# Mutating a minibinder against an MmcQ/YjbR family protein

## The starting design

The starting design is a helical minibinder of 75 residues that lies against the strands and adjoining loops of its target, an MmcQ/YjbR family DNA-binding protein from Pseudomonadota. Every structure and every effect on binding described here comes from computation rather than laboratory measurement.

Target sequence: MSIVDDIKDRANQYADVEQGQSCSQTSFKTNKKAFLFIGEQGGRHKAMFKLSASKAEAIELAKAEPKNYQAGSGAWVTARFSDEEPMPTKRWQIWLEESYSLSAKK

Starting binder sequence: QSREEERRLERLQRLLENFSDDNLTELLSLADIFAEALGLGELFEEALSAKSREEFVRRMRRFVREVERKVRAQQ

A model of the two together, with the target as the first chain:
Amino acid sequence: MSIVDDIKDRANQYADVEQGQSCSQTSFKTNKKAFLFIGEQGGRHKAMFKLSASKAEAIELAKAEPKNYQAGSGAWVTARFSDEEPMPTKRWQIWLEESYSLSAKK
Amino acid sequence: QSREEERRLERLQRLLENFSDDNLTELLSLADIFAEALGLGELFEEALSAKSREEFVRRMRRFVREVERKVRAQQ
């Protein structure tokens, strides 16, 4: 099972989640707000998260690993990875949970 | 402030005009800021539900026009 399947499986386990399509990516929404986009770009997986507490980490990662992480000026952050060089499990679990929580709240 | 808001709007417009997979992160970040500040969340989420690049750009243009209208109404 690939890391993408693991991330999607975890996203679907949260309450009140709607899975859909957005451009060429799979989207996950709660409370009518997207909290995960996941798909493919340039032969690698691509996942987009909304971050708050973890945003500082993401900014530093974007500086240290600019090919793998991109931090927007707002909440959205992008990670690019592969099955051979995946996001660390603990990192994507924390980022996904944070992103879900931000969208689940009013 | 109004000056920073106008700069963000101009950047949002440029990102959409030059839309690419590489600028999507910043596009969504700025659009989300406006959607939250101006109560345009439903319109933003409709754009995010587009199933093609062409439809996404079309819906985002509609969203940005609403942002422009609301920003100008504040002045």

Helix 2 of the binder supplies much of the interface. Its Leu24 and Leu28 rest on target Met48, and Leu28 also meets target Phe37 and Trp76. Binder Thr25 hydrogen-bonds to target Gln70 and Thr78, while binder Glu26 and Ser29 engage the target loop around Ser73. Binder Asp32 forms a salt bridge with target Lys50. Helix 3 and the loop after it contact the target around Ser22, Lys29 and Phe37.

Each round mutates the template, meaning the best design so far, and is judged against it.

## Round 1: T25Y

T25Y is predicted to weaken affinity for the target. Binder Thr25 hydrogen-bonds to target Gln70 and Thr78 and fits against Trp76 and Val77. Tyrosine keeps contact with Thr78 but bonds instead to target Gln25 and the backbone of Phe37 and Lys46. The binder shifts, and its Asp22 and Glu26 each give up a hydrogen bond. The ring is probably too large for the original site, and the template is unchanged.

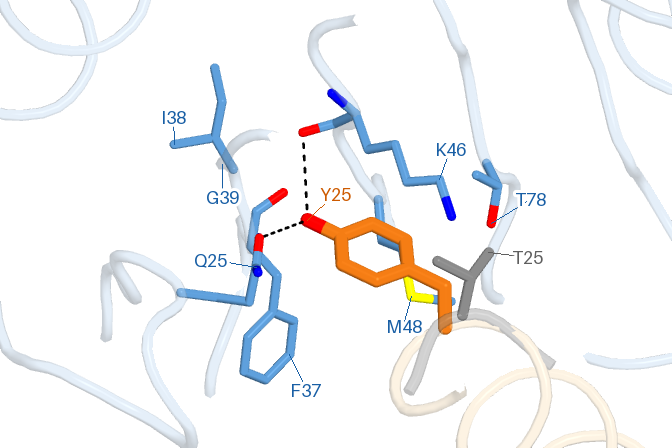
T25Y near target Gln25, Phe37, Lys46 and Thr78, with the old binder laid onto the new pose, the old side chain gray, the new one orange and target residues blue. The close-ups each come from a single predicted structure, whose polar contacts are dashed; some don't hold up in repeat predictions, and the text doesn't count them.

## Round 2: S29Q+L30A

Compared with the template, S29Q+L30A is predicted to reduce affinity. Binder Ser29 nestles against target Gly72 and Gly74 and bonds to the backbone of Gly74 and Trp76. Glutamine bonds to target Gln70 and Thr78 instead, in a shifted pose. Binder Leu30 only grazes target Ser73, and alanine makes no lasting contact. Crowding at position 29 is a plausible cause, although the mutations are not separated. Neither is kept.

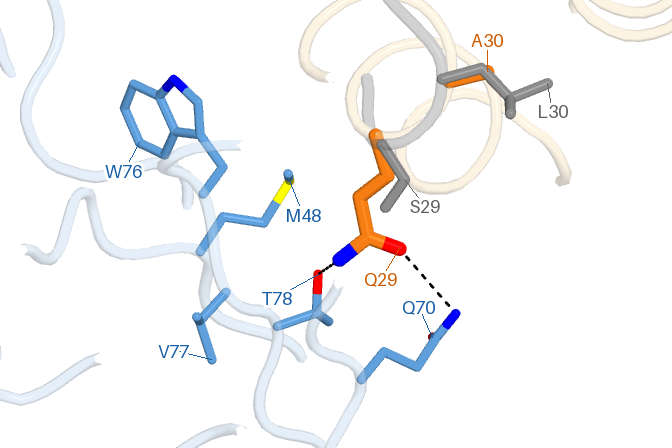
S29Q+L30A near target Gln70, Trp76 and Thr78, with the old binder laid onto the new pose.

## Round 3: L28Y

L28Y pushes predicted binding upward. Like leucine, tyrosine at this helix 2 position covers target Phe37, Met48 and Trp76, and it adds a hydrogen bond to target Gln25. An aromatic ring with a polar tip seems to suit this hydrophobic patch and its polar rim, even though binder Leu24 eases off target Met48 and binder Thr25 off target Trp76. L28Y enters the template.

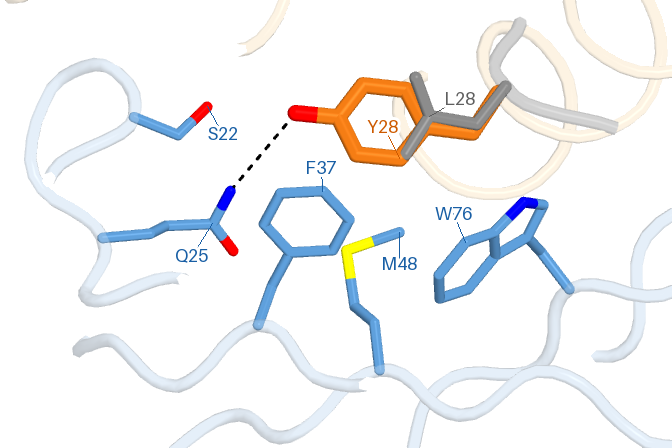
L28Y among target Ser22, Gln25, Phe37, Met48 and Trp76.

## Round 4: S29G

With S29G in place, the binder is expected to bind about as before. Glycine gives up the serine's hydrogen bonds to the backbone of target Gly74 and Trp76 and only brushes those residues. New contacts may compensate, since binder Arg11 now bonds to target Ser73 and binder Thr25 meets target Ala71. The template keeps serine.

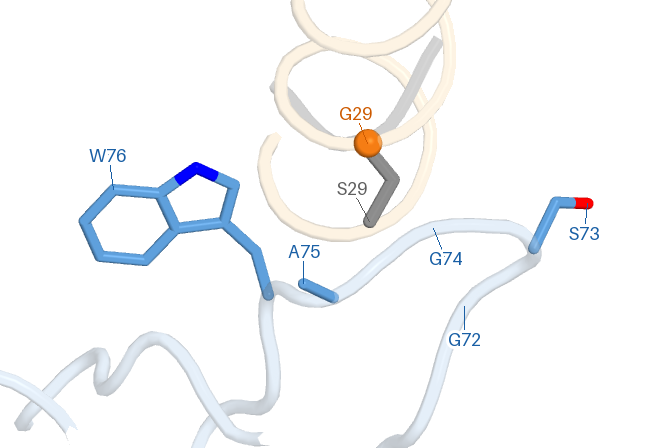
S29G beside the target segment from Gly72 to Trp76.

## Round 5: L43E

The computed binding outlook for L43E is neutral. Position 43 lies in binder helix 3, where neither leucine nor glutamate holds a contact with the target, which probably explains why the added charge matters little. Binder Leu24 regains its packing against target Met48 without evident benefit. The mutation is set aside.

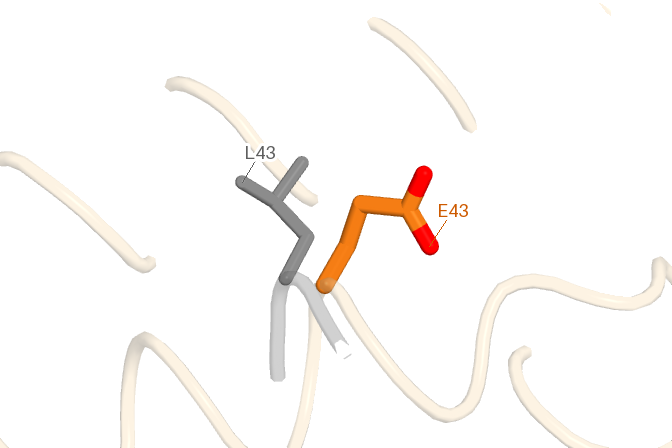
L43E, with no target residue close enough to be drawn.

## Round 6: Y28F+K51Q

Adding Y28F+K51Q is predicted to make binding much weaker. Phenylalanine still covers target Phe37, Met48 and Trp76, but without a hydroxyl it loses the bond to target Gln25. In the loop after helix 3, binder Lys51 lies against target Gln21 and makes a backbone hydrogen bond with it, whereas glutamine scarcely reaches it. Either loss, or both, could be responsible. The template retains Tyr28 and Lys51.

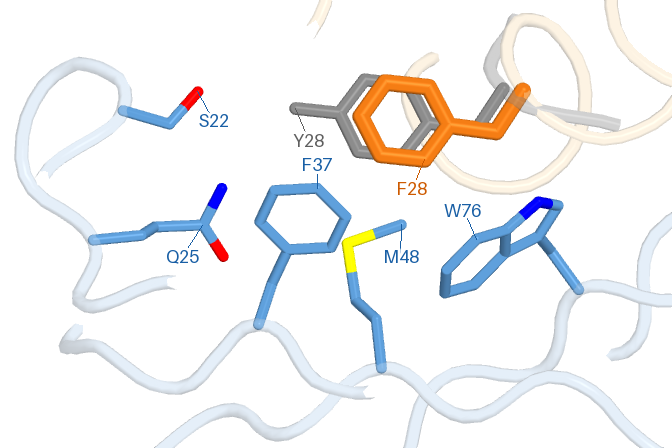
Y28F among target Ser22, Gln25, Phe37, Met48 and Trp76.

## Round 7: D22N

D22N leaves modelled affinity about where it is. In the loop before binder helix 2, asparagine reproduces the aspartate's hydrogen bond to target Gln41 and its backbone bond to target Gln70, suggesting that the negative charge is dispensable. Neighboring binder Asp21 stops packing against Gln41 at no apparent cost. Asp22 stays.

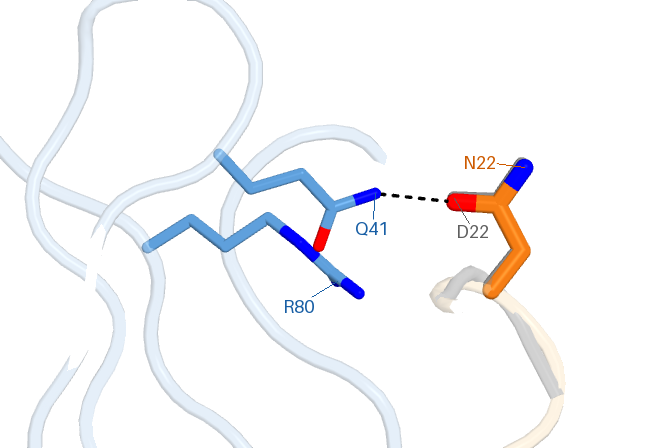
D22N near target Gln41 and Arg80.

## Round 8: E4R+F19Y

Relative to the template, E4R+F19Y is predicted to enhance affinity. Binder position 4 is in helix 1 and position 19 in the following loop, and neither has a steady target contact before or after mutation. Elsewhere, binder Asp21 loses its packing against target Gln41. The contacts do not explain the gain, and neither mutation can be credited alone. Both join L28Y in the template.

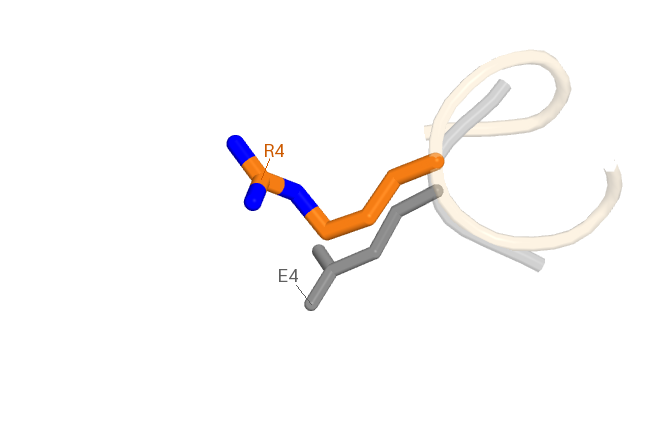
E4R, with no target residue close enough to be drawn.

## Round 9: S29P

S29P drives predicted binding sharply downward. Binder Ser29 bonds to the backbone of target Gly74 and Trp76, but the proline variant cannot be placed reliably on the target. Because glycine is tolerated here, losing the hydroxyl is unlikely to be the whole cause. Proline lacks a backbone amide hydrogen and probably distorts helix 2 or crowds the target loop. It is discarded.

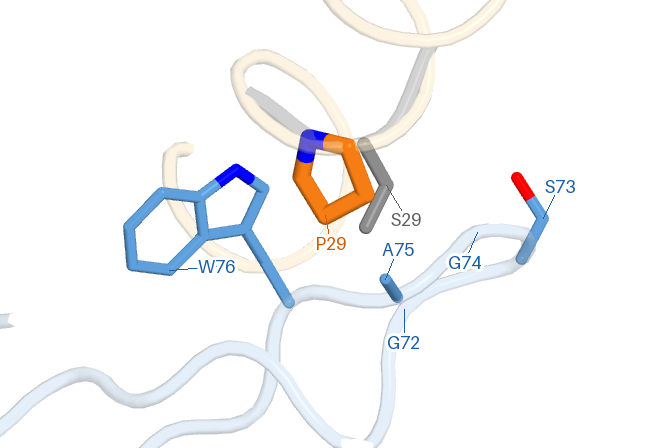
S29P laid onto the earlier design's pose, beside target Gly72 to Trp76.

## Round 10: L24Q

With L24Q in place, the binder is expected to hold the target more tightly. Leu24, in binder helix 2, only skims target Lys46 and Met48. Glutamine packs against Met48 and hydrogen-bonds to target Gln25 and Lys46, so its amide appears to make better use of this partly polar site.

Binder Asp21 also regains contact with target Gln41. Meanwhile, binder Tyr28 loses its bond to target Gln25, and binder Asp32 its salt bridge with target Lys50, so neither link seems essential in this setting. L24Q is carried forward.

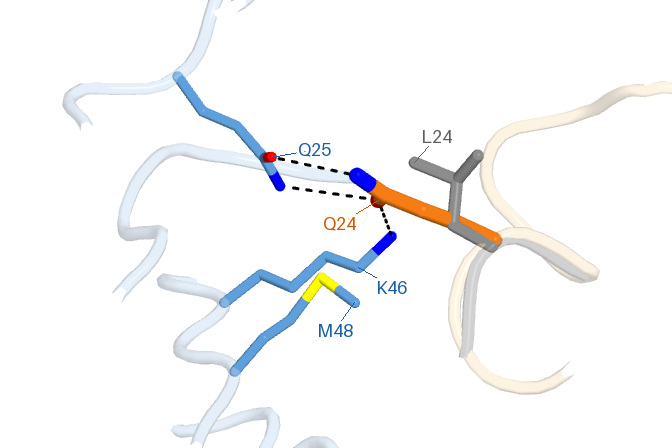
L24Q beside target Gln25, Lys46 and Met48.

## Round 11: E45W

The computed binding outlook for E45W is strongly negative. In the template, Glu45 of binder helix 3 lies against target Lys33 and bonds to the backbone of target Ala34. The tryptophan variant yields no trustworthy pose, so its contacts are unknown. A bulky, uncharged ring is probably a poor substitute for a flexible acid beside this lysine-rich stretch of the target. Glu45 remains.

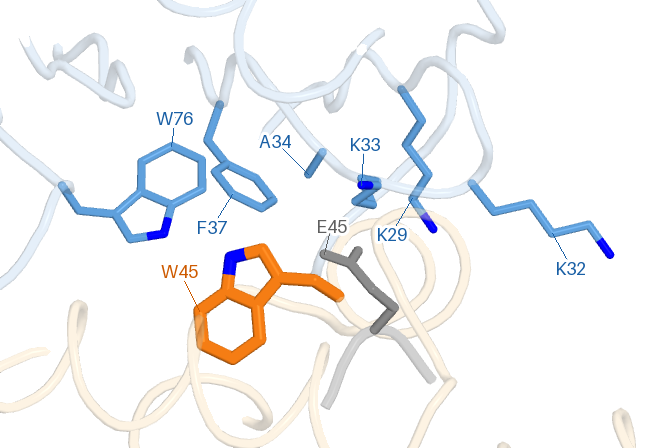
E45W laid onto the earlier design's pose, near target Lys29, Lys32, Lys33 and Ala34.

## Round 12: E26Q+D32K

Introducing E26Q+D32K is predicted to make binding far weaker. In the template's helix 2, Glu26 bonds to the side chain and backbone of target Ser73, while Asp32 lightly touches target Lys50 and Trp76. The variant has no reliable placement. Repulsion between the new lysine and target Lys50 is a reasonable guess, but E26Q may contribute too. The pair is dropped.

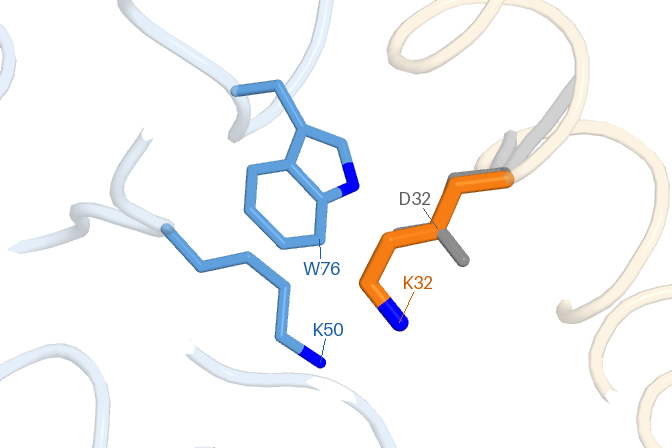
D32K laid onto the earlier design's pose, near target Lys50 and Trp76.

## Round 13: E26R

E26R leaves predicted affinity essentially as is. Arginine forfeits the glutamate's hydrogen bonds to target Ser73 and makes only glancing contact with target Gln70. Other binder residues may make up the difference: Ser29 bonds to the backbone of Ser73, Ile33 packs against that same serine, and Asp32 meets target Trp76. This tolerance points toward D32K as the cause in round 12, without proving it. The template keeps Glu26.

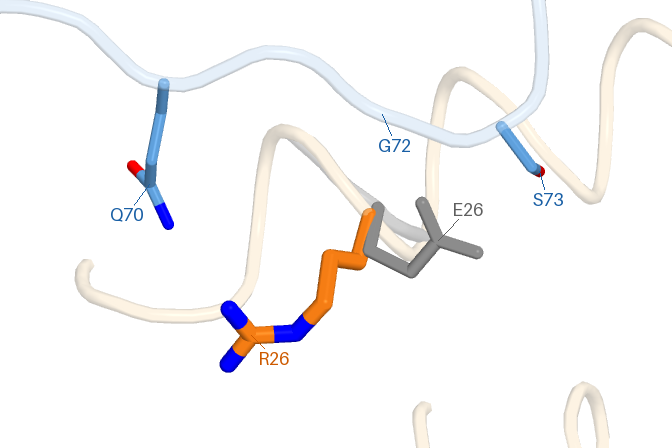
E26R near target Gln70, Gly72 and Ser73.

## Round 14: L48M+K51R

Compared with the template, L48M+K51R is predicted to preserve affinity. In binder helix 3, methionine does what leucine does, resting on target Phe37 and keeping a backbone hydrogen bond to target Ser22. Binder Lys51 packs against target Gln21, whereas arginine merely brushes Gln21 and Cys23. Binder Asp32 gains a bond to target Trp76. Both mutations conserve side-chain character, which may explain the even result, and neither is adopted.

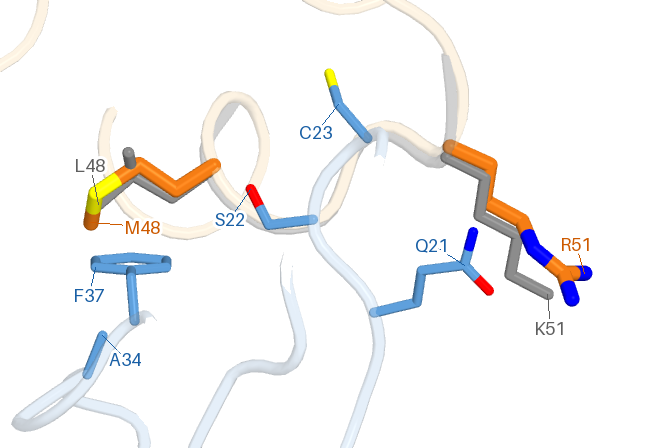
L48M+K51R near target Gln21, Ser22, Cys23 and Phe37.

## Round 15: L30V

L30V moves predicted binding in neither direction. Leucine and valine at this helix 2 position both just graze target Ser73, so the shorter side chain probably has little to lose or gain. The template is unchanged.

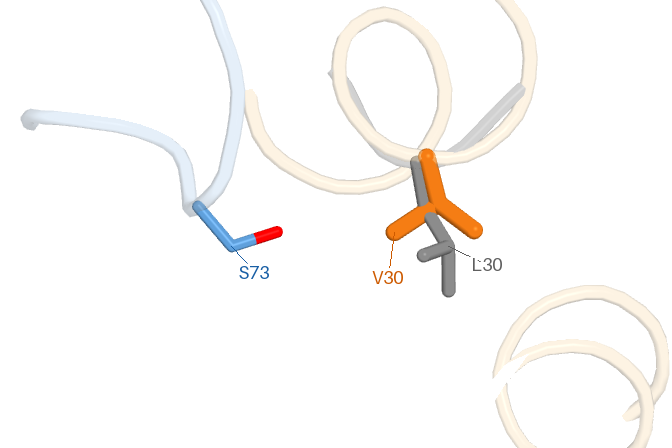
L30V beside target Ser73.

## Round 16: S29G

With S29G in the current template, the binder is again expected to bind about as before. As in round 4, the hydrogen bonds to the backbone of target Gly74 and Trp76 disappear. This time binder Ile33 gains contact with target Ser73. The repeated result suggests that fitting the space matters more here than the serine's bonds. Ser29 is retained.

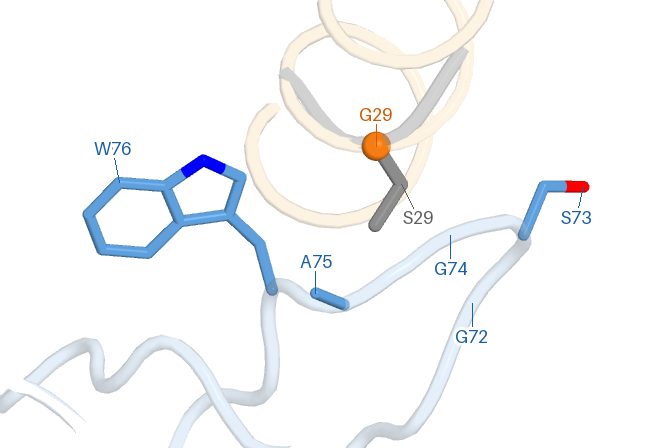
S29G alongside target Gly72, Ser73, Gly74, Ala75 and Trp76.

## The final design: E4R+F19Y+L24Q+L28Y

The best design is the template established in round 10. It is predicted to bind far better than the starting design, and its interface is modelled with confidence.

Final binder sequence: QSRREERRLERLQRLLENYSDDNQTELYSLADIFAEALGLGELFEEALSAKSREEFVRRMRRFVREVERKVRAQQ

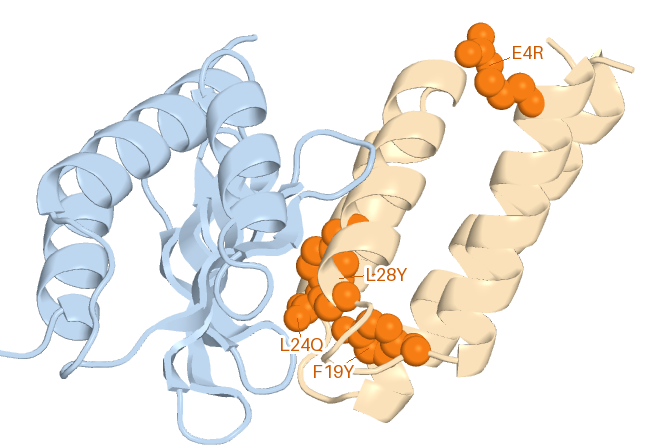
The whole final complex, with the target pale blue, the binder pale orange and the side chains that differ from the start as orange spheres.

## What this target wants from a binder

The predictions favor a helix that covers target Phe37, Met48 and Trp76 while offering hydrogen bonds to nearby Gln25 and Lys46. Tyrosine at binder position 28 and glutamine at 24 fill these roles. Along the same helix, position 25 favors compact, polar threonine facing target Gln70 and Thr78, and position 29 favors a small residue, serine or glycine, against the target loop.

In binder helix 3, the predictions favor glutamate at 45 near the target's lysines, and leucine or methionine at 48 against target Phe37. The binder's loops extend the interface, with aspartate or asparagine at 22 bonding to target Gln41, Ala50 pairing backbones with target Cys23, and Lys51 resting on target Gln21. Binder positions 26, 30 and 43 tolerate the single mutations tried, and E4R+F19Y helps as a pair for reasons the contacts do not reveal.

The predictions argue against large aromatic residues at binder positions 25 and 45 and against proline at 29. They also disfavor S29Q+L30A, Y28F+K51Q and E26Q+D32K. These pairs suggest, less firmly, that a binder should avoid crowding the target loop, giving up its bonds to target Gln25 and Gln21, or placing a positive charge beside target Lys50.